# Interface changes in a minibinder against a xylose isomerase-like TIM barrel

The target is a xylose isomerase-like TIM barrel protein from the PVC group.

Target sequence: MGVAYFIVLEREIEGVDSFMDGKCLARATDSLDQVARDLGVCPLSDFFSIDPEHAADFLADEGVDSDNIELPALQQFSAEEGLTTVRALLGHSAGQTEGITDDLQECERLLNLAAKHGIKWHFEVDY

Starting binder sequence: SKQLREDVRLALFFHVFITNMYKEISAKKPDRELSELFEQINVQMAKVIEVSNAGEGGNLDEELVDELLEVAFDLMVRFFRAADRVEHQ

Folding the sequences together gives this model.
Amino acid sequence: MGVAYFIVLEREIEGVDSFMDGKCLARATDSLDQVARDLGVCPLSDFFSIDPEHAADFLADEGVDSDNIELPALQQFSAEEGLTTVRALLGHSAGQTEGITDDLQECERLLNLAAKHGIKWHFEVDY
Amino acid sequence: SKQLREDVRLALFFHVFITNMYKEISAKKPDRELSELFEQINVQMAKVIEVSNAGEGGNLDEELVDELLEVAFDLMVRFFRAADRVEHQ
């Protein structure tokens, strides 16, 4: 158990298990984002988004009035944008560490499937 | 500890959301209070994550995590109010 990144597809792909571990990516975020910037690709952290309706529900559960808060819209990204970053990181020594490679390969698998089906995606964080 | 785990998940969720809000707002309307709150949230969440991950072997310091979360949620509420003020200036 620990902090993990995972891919959320805008719609499910029939017969595809979208599970990924994601813990090594979460632990390596700062270094991988810097490598991505050095390589001229979008950092992994820039693919995070959240459904604002879901956020409003959480705020209400914690007793926070969200009526006057303008929540950002959910962002979805093309699979190609994600694959550009993931493949660049897999080709760099920072992405070739055991665990990080496995997480990046899980991302690549899911994003290849998303690209095939024309499906957009974003990252979320879990615990 | 089930409630505590859900609270950690909630704080992580809001941290992502606040980061995205900050990027959008600060690009158009720089604000000192907002940037200071954002920096404090980043520091606080790093502590929450460190202590939460250290408890992976079943030795979670639940009192410490709970205290860190109270501070984190207070900072987040203050951030949301400051963001609302900046957006309506």
């Amino acid at each position: 158990m620990g902090v993990a990144y995972f891919i959320v597809l805008e719609r499910e792909i029939e017969g595809v298990d979208s599970f990924m571990d994601g813990k090594c990516l979460a632990r390596a975020t700062d270094s991988l984002d810097q490598v991505a910037r050095d390589l001229g690709v979008c950092p992994l952290s820039d693919f995070f988004s959240i459904d604002p309706e879901h956020a409003a529900d959480f705020l209400a559960d914690e007793g926070v009035d969200s009526d006057n808060i303008e929540l950002p819209a959910l962002q979805q990204f093309s699979a190609e944008e994600g694959l550009t970053t993931v493949r660049a990181l897999l080709g760099h020594s920072a992405g070739q560490t055991e665990g990080i490679t496995d997480d990046l390969q899980e991302c690549e698998r899911l994003l290849n499937l998303a690209a095939k089906h024309g499906i957009k995606w974003h990252f979320e964080v879990d615990y | 500890s089930k409630q505590l785990r859900e609270d950690v998940r909630l704080a992580l969720f809001f941290h992502v959301f606040i980061t995205n809000m900050y990027k959008e707002i600060s690009a158009k309307k720089p604000d000192r209070e907002l940037s200071e709150l954002f920096e404090q949230i980043n520091v606080q969440m790093a502590k929450v994550i460190e202590v939460s991950n250290a408890g992976e072997g079943g030795n979670l310091d639940e009192e410490l995590v709970d205290e860190l979360l109270e501070v984190a949620f207070d900072l987040m509420v203050r951030f949301f109010r400051a963001a609302d003020r900046v957006e309506h200036q």

All complexes described here are computed models, and every binding outcome is a prediction drawn from them.

## 1. F14Y

F14Y is predicted to be deleterious. Phe14, in the binder's first helix, rests against target Phe58 and Leu59, whereas the tyrosine mutant cannot be placed reliably. The added hydroxyl may suit this hydrophobic patch poorly. The starting sequence remains the working design.

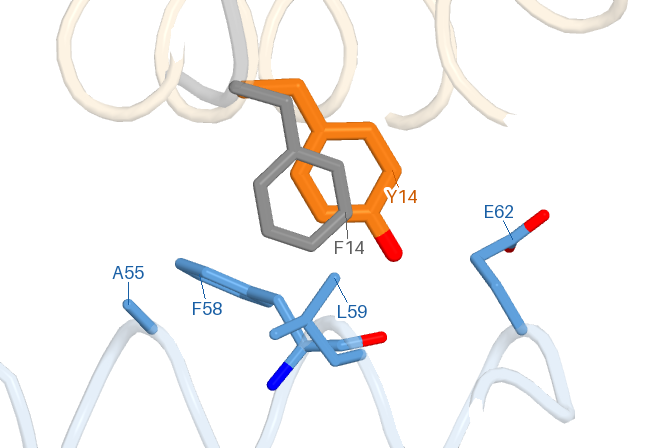
F14Y beside target Ala55, Phe58, Leu59 and Glu62, with the old side chain gray, the new one orange and target residues blue. Throughout, dashed lines are the polar contacts of just the one model drawn; some don't hold up in repeat predictions, and the text doesn't count them.

## 2. K23I

The modelled interface deteriorates with K23I, and the change is dropped. Lys23 in binder helix 1 forms a salt bridge with target Asp46. Isoleucine has no charge to offer, which may explain why this mutant lacks a well-defined binding mode.

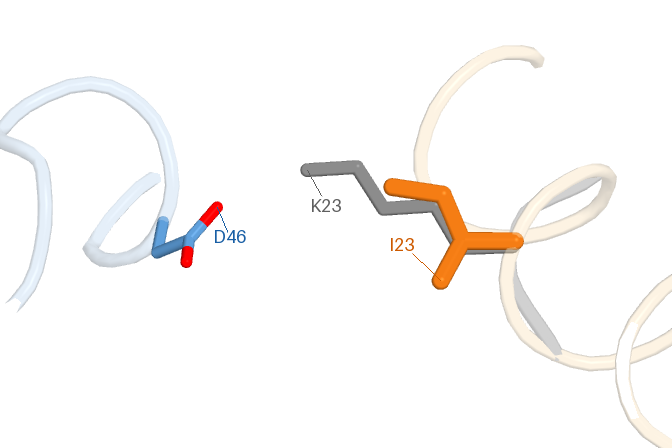
K23I, overlaid on the earlier design's pose, near target Asp46.

## 3. S52V

S52V is predicted to be beneficial and enters the working design. Ser52 in binder helix 2 lies against target Tyr127 and makes a backbone hydrogen bond to it. Valine loses the bond but keeps the packing, plausibly offering the ring a better nonpolar surface. Binder Glu24 also gains contact with target Pro72.

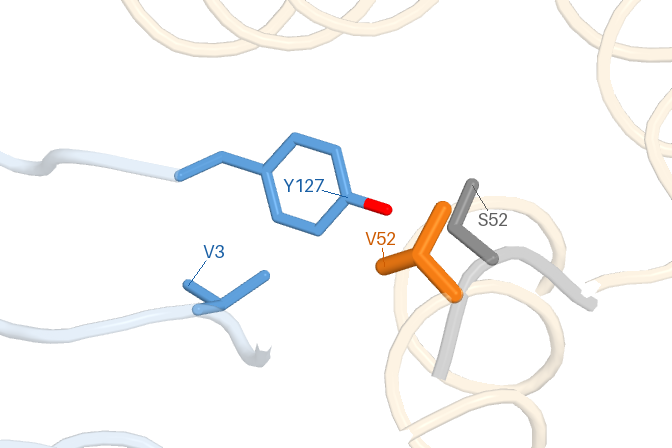
S52V with target Val3 and Tyr127.

## 4. L12F

The prediction for L12F is deleterious, so leucine stays. Leu12 in binder helix 1 contacts target Val125, and phenylalanine reaches Val3 as well. However, binder Arg9 loses its packing and hydrogen bond with target Tyr127, and binder Asn20 its bond to the backbone of target Phe48. The larger ring may push the helix out of place.

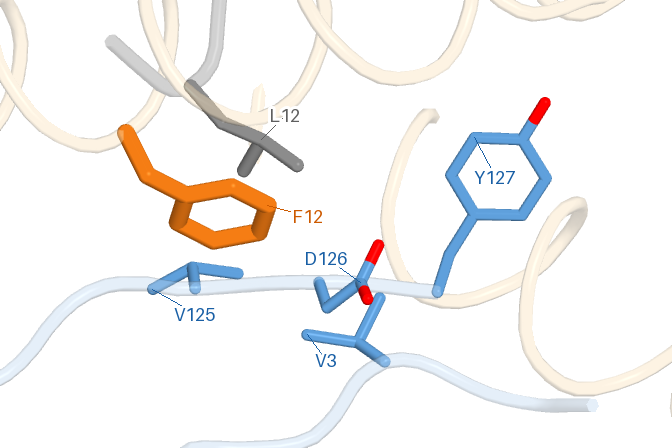
L12F among target Val3, Val125, Asp126 and Tyr127.

## 5. N53I+E87D

With N53I+E87D the modelled interface deteriorates sharply, and neither change is kept. Asn53 in binder helix 2 hydrogen-bonds to the backbone of target Val3, while Glu87 in helix 3 sits near the like-charged target Glu70. The mutant yields no dependable complex. Isoleucine cannot make a side-chain hydrogen bond and aspartate retains the negative charge, but their effects cannot be separated.

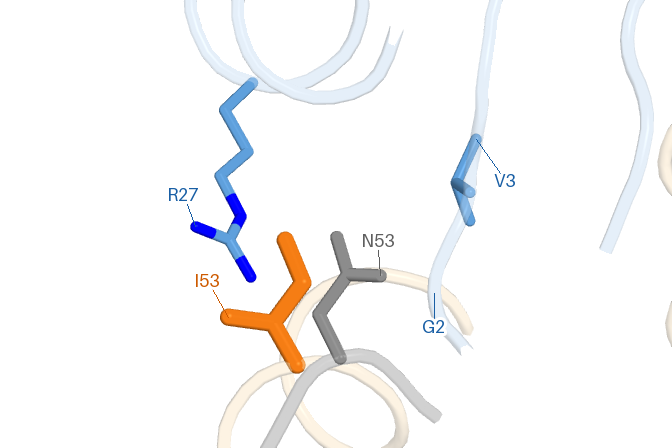
N53I near target Gly2, Val3 and Arg27.

## 6. L12S+E24D

L12S+E24D is predicted to be strongly deleterious and is discarded. In binder helix 1, Leu12 meets target Val125 and Glu24 meets target Pro72. With both shortened, the binder's placement becomes uncertain. Losing the hydrophobic leucine is a plausible cause, although Asp24 may contribute.

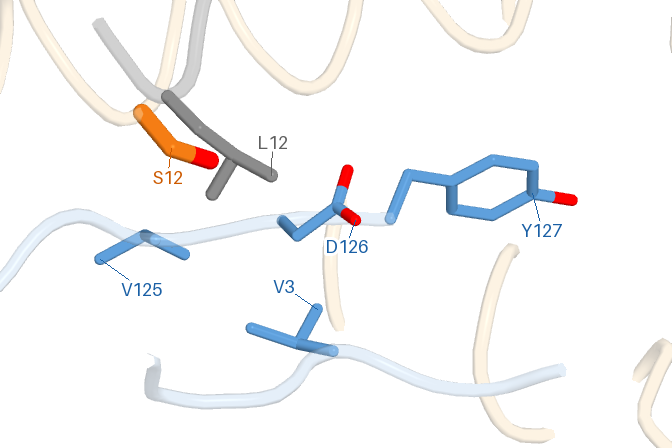
L12S with target Val3, Val125, Asp126 and Tyr127.

## 7. F13S+E87Q

The modelled interface improves with F13S+E87Q, and both changes are carried forward. Phe13 in binder helix 1 leans on target Ile50, which serine only grazes. Gln87 removes the like-charge pairing with target Glu70, lies against that residue and hydrogen-bonds to its backbone. Charge relief may drive the gain, but neither change is tested alone.

Elsewhere, binder Phe14, Met21 and Val77 gain contacts with target His54, Leu71 and Phe58, respectively. Binder Leu10 draws back from target Phe58, and binder Glu56 loses a salt bridge to target Lys23.

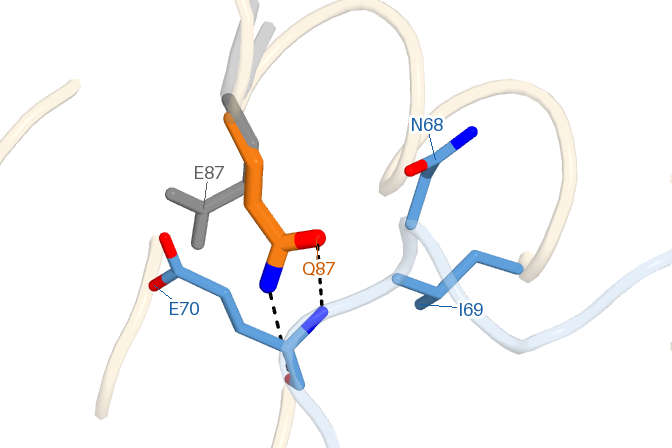
E87Q beside target Asn68, Ile69 and Glu70.

## 8. V8A+L12E

V8A+L12E causes a large predicted deterioration and is not retained. In binder helix 1, Val8 contacts target Tyr127, and Leu12 sits against target Val3 and Val125. The mutant has no reliable docked position. A carboxylate between valines is probably costly, though trimming Val8 could also matter.

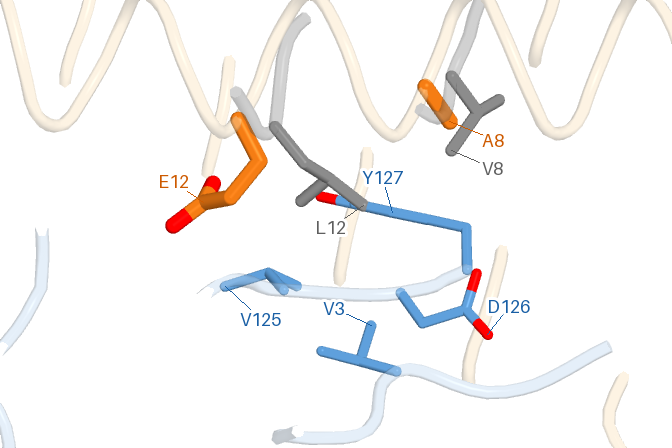
V8A+L12E with target Val3, Val125, Asp126 and Tyr127.

## 9. M21L

M21L is predicted to be neutral, so methionine stays. Met21 in binder helix 1 touches Leu71 and Pro72 in a target loop. Leucine keeps only the proline contact, suggesting that reaching Leu71 from here adds little.

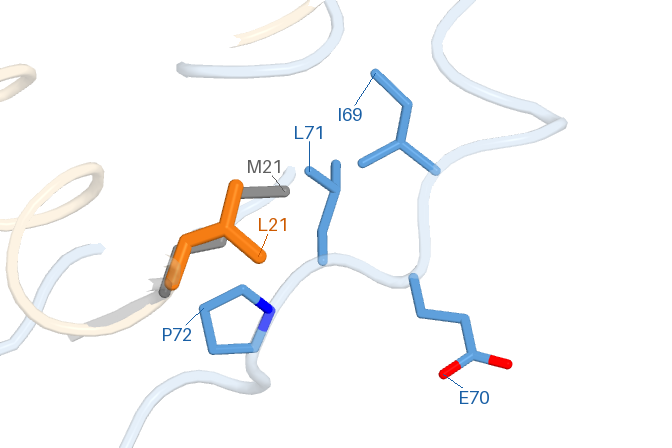
M21L along target Ile69, Glu70, Leu71 and Pro72.

## 10. F17Y

F17Y has a deleterious predicted effect and is set aside. At this site in binder helix 1, either ring contacts target Ile50, Pro52, Ala55, Leu71 and Pro72. Binder Met21 loses target Leu71, while binder Leu10 regains target Phe58. The nonpolar pocket may leave the new hydroxyl without a hydrogen-bond partner.

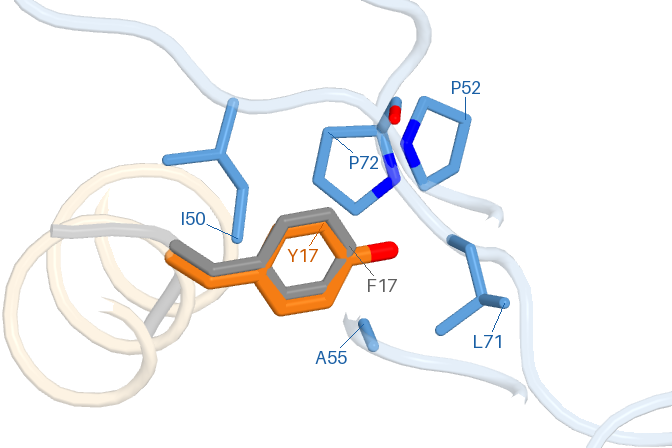
F17Y among target Ile50, Pro52, Ala55, Leu71 and Pro72.

## 11. L10F

The modelled interface fares about the same with L10F, which is not adopted. Leu10 in binder helix 1 only brushes target Phe58, and phenylalanine finds no consistent partner, as expected of a peripheral site. Binder Phe80 gains target Ile69, while binder Phe14 and His88 lose target His54 and Asn68, respectively.

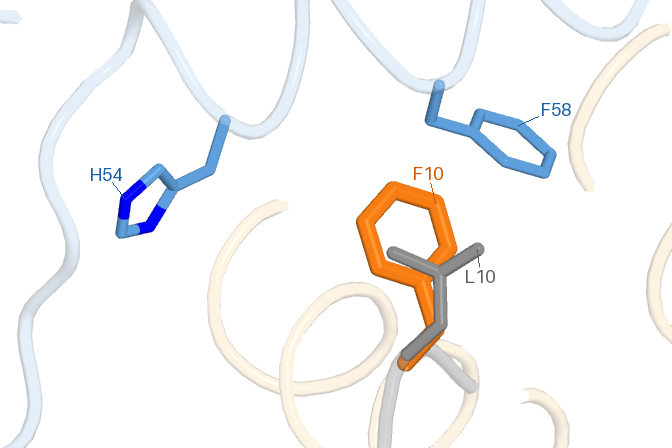
L10F near target His54 and Phe58.

## 12. L12Y+D84H

L12Y+D84H is predicted to be highly deleterious, and the working design stands. Binder Tyr12 keeps leucine's contacts with target Val3 and Val125. In binder helix 3, His84 touches target Asn68 in addition to aspartate's partner, Ile69. Binder Arg5 loses target Met1, and binder Met21 loses target Leu71. The L12F result points to aromatic bulk at position 12, though histidine may share responsibility.

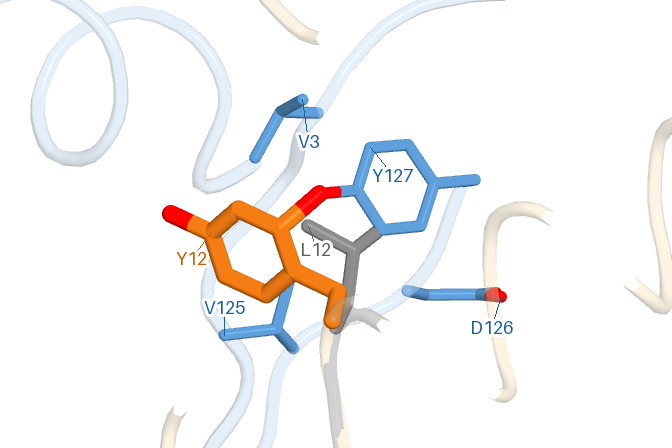
L12Y with target Val3, Val125, Asp126 and Tyr127.

## 13. F14M

With F14M the modelled interface improves greatly, and the change joins the working design. Like phenylalanine, methionine contacts His54, Ala55 and Phe58 on a target helix. Binder Leu10 now engages target Phe58, and binder Ser13 and Val16 engage target Ile50, although binder His88 loses its packing against target Asn68. A flexible side chain that remains nonpolar may let helix 1 settle more closely than either ring allows.

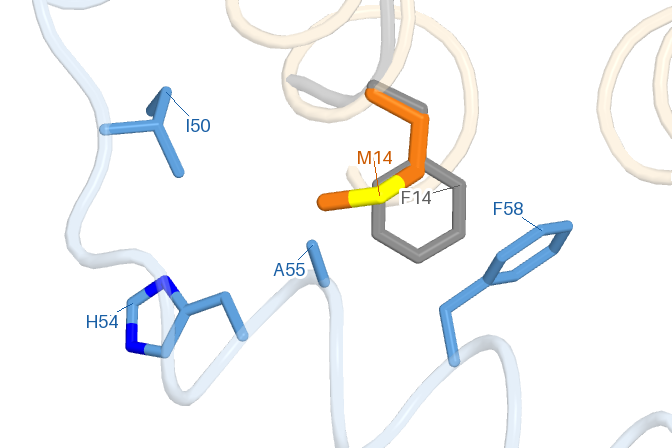
F14M beside target Ile50, His54, Ala55 and Phe58.

## 14. E56W

The predicted effect of E56W is neutral, and glutamate is retained. Glu56, in a binder loop, touches target Met1 and forms a salt bridge with target Arg27. Tryptophan keeps only the Met1 contact, so the bridge is either of little value or offset by the larger nonpolar surface.

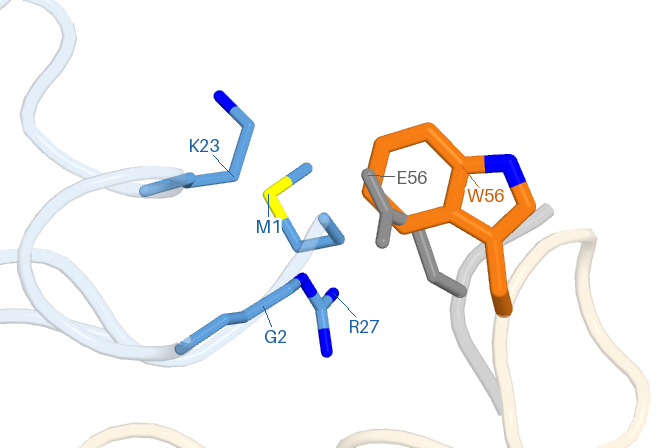
E56W near target Met1, Gly2, Lys23 and Arg27.

## 15. V16I

V16I makes little predicted difference and is left out. Val16 in binder helix 1 lies against target Phe48, Ser49 and Ile50. Isoleucine keeps these and reaches target Val125, so the extra carbon appears to fit without bringing an advantage.

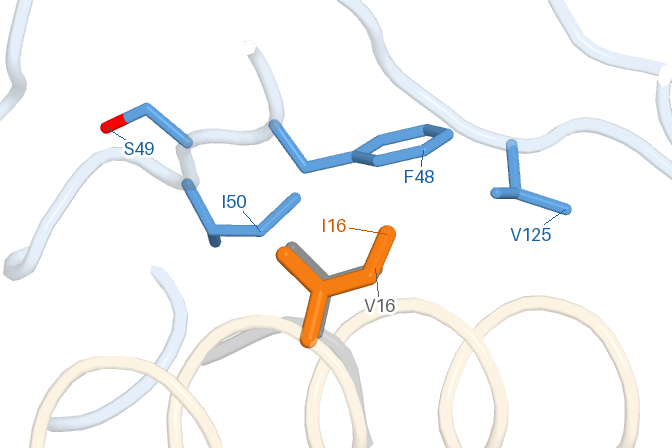
V16I with target Phe48, Ser49, Ile50 and Val125.

## 16. D84Y

D84Y is predicted to be neutral and is not carried forward. Binder Asp84 contacts target Ile69, and tyrosine extends to Asn68. Tolerance of a ring here supports the inference that position 12 accounts for much of the L12Y+D84H result.

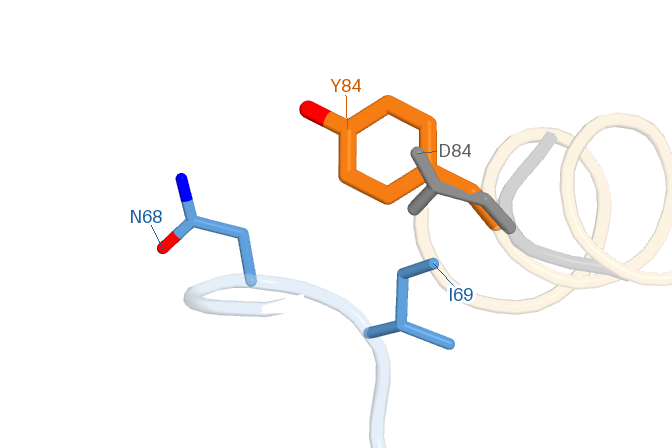
D84Y beside target Asn68 and Ile69.

## 17. N53Q

The modelled interface holds about level with N53Q, so asparagine stays. Both binder residues rest against target Arg27, but glutamine exchanges the hydrogen bond to target Val3 for a backbone bond to Arg27. Binder Glu56 gains target Gly2, while binder Arg9 and Ile49 lose packing against target Tyr127 and Val3, respectively. These shifts may roughly cancel.

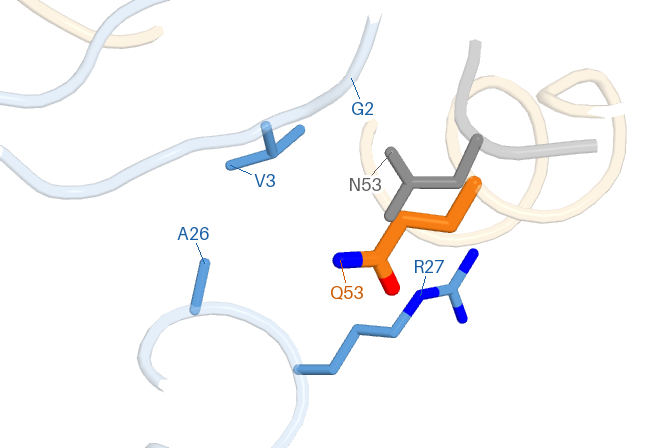
N53Q with target Gly2, Val3, Ala26 and Arg27.

## 18. M21L

M21L, now in the presence of Met14, is again predicted to be neutral and is not adopted. Leucine keeps target Pro72 and gives up Leu71, while binder His88 gains packing against target Asn68. Either aliphatic side chain seems adequate.

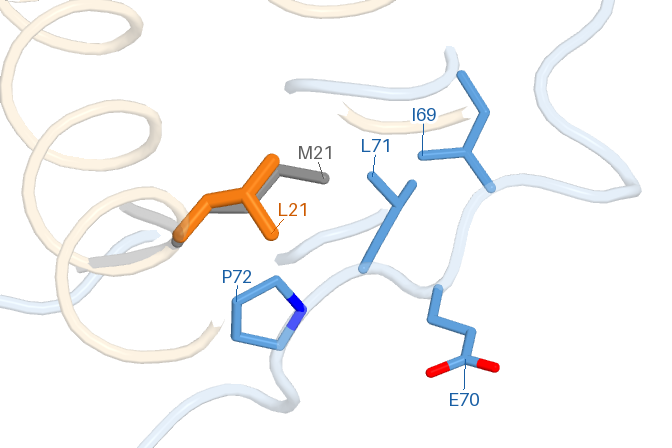
M21L beside target Ile69, Glu70, Leu71 and Pro72.

## Final design and target preferences

The best design carries F13S+F14M+S52V+E87Q. Its interface is modelled with confidence, and it is predicted to bind far better than the starting binder.

Final sequence: SKQLREDVRLALSMHVFITNMYKEISAKKPDRELSELFEQINVQMAKVIEVVNAGEGGNLDEELVDELLEVAFDLMVRFFRAADRVQHQ

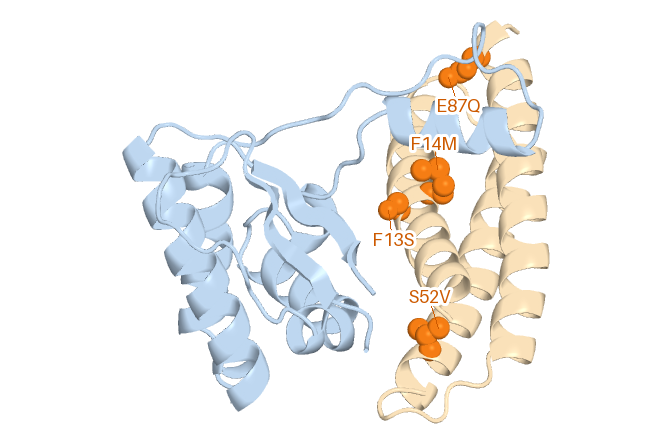
The final complex, with the target pale blue, the binder pale orange and side chains that differ from the start as orange spheres.

The predictions favor a binder whose first helix presents a hydrophobic face of well-matched size. This means leucine at 12 against target Val3 and Val125, flexible methionine at 14 against target His54, Ala55 and Phe58, and phenylalanine at 17 between target Ile50 and Pro72. Around that core, they favor a positive charge at 23 for target Asp46, a small hydrophobe at 52 for target Tyr127, and probably an amide at 53. Neutral glutamine at 87 beside target Glu70 is favored together with serine at 13.

The models argue against aromatic bulk at binder position 12, tyrosine at 14 or 17, and removing the charge at 23. Paired changes also suggest avoiding polar or charged residues at 12 and an acid at 87. Positions 10, 16, 21, 56 and 84 tolerate the single changes tried, and an added contact alone does not imply better predicted binding.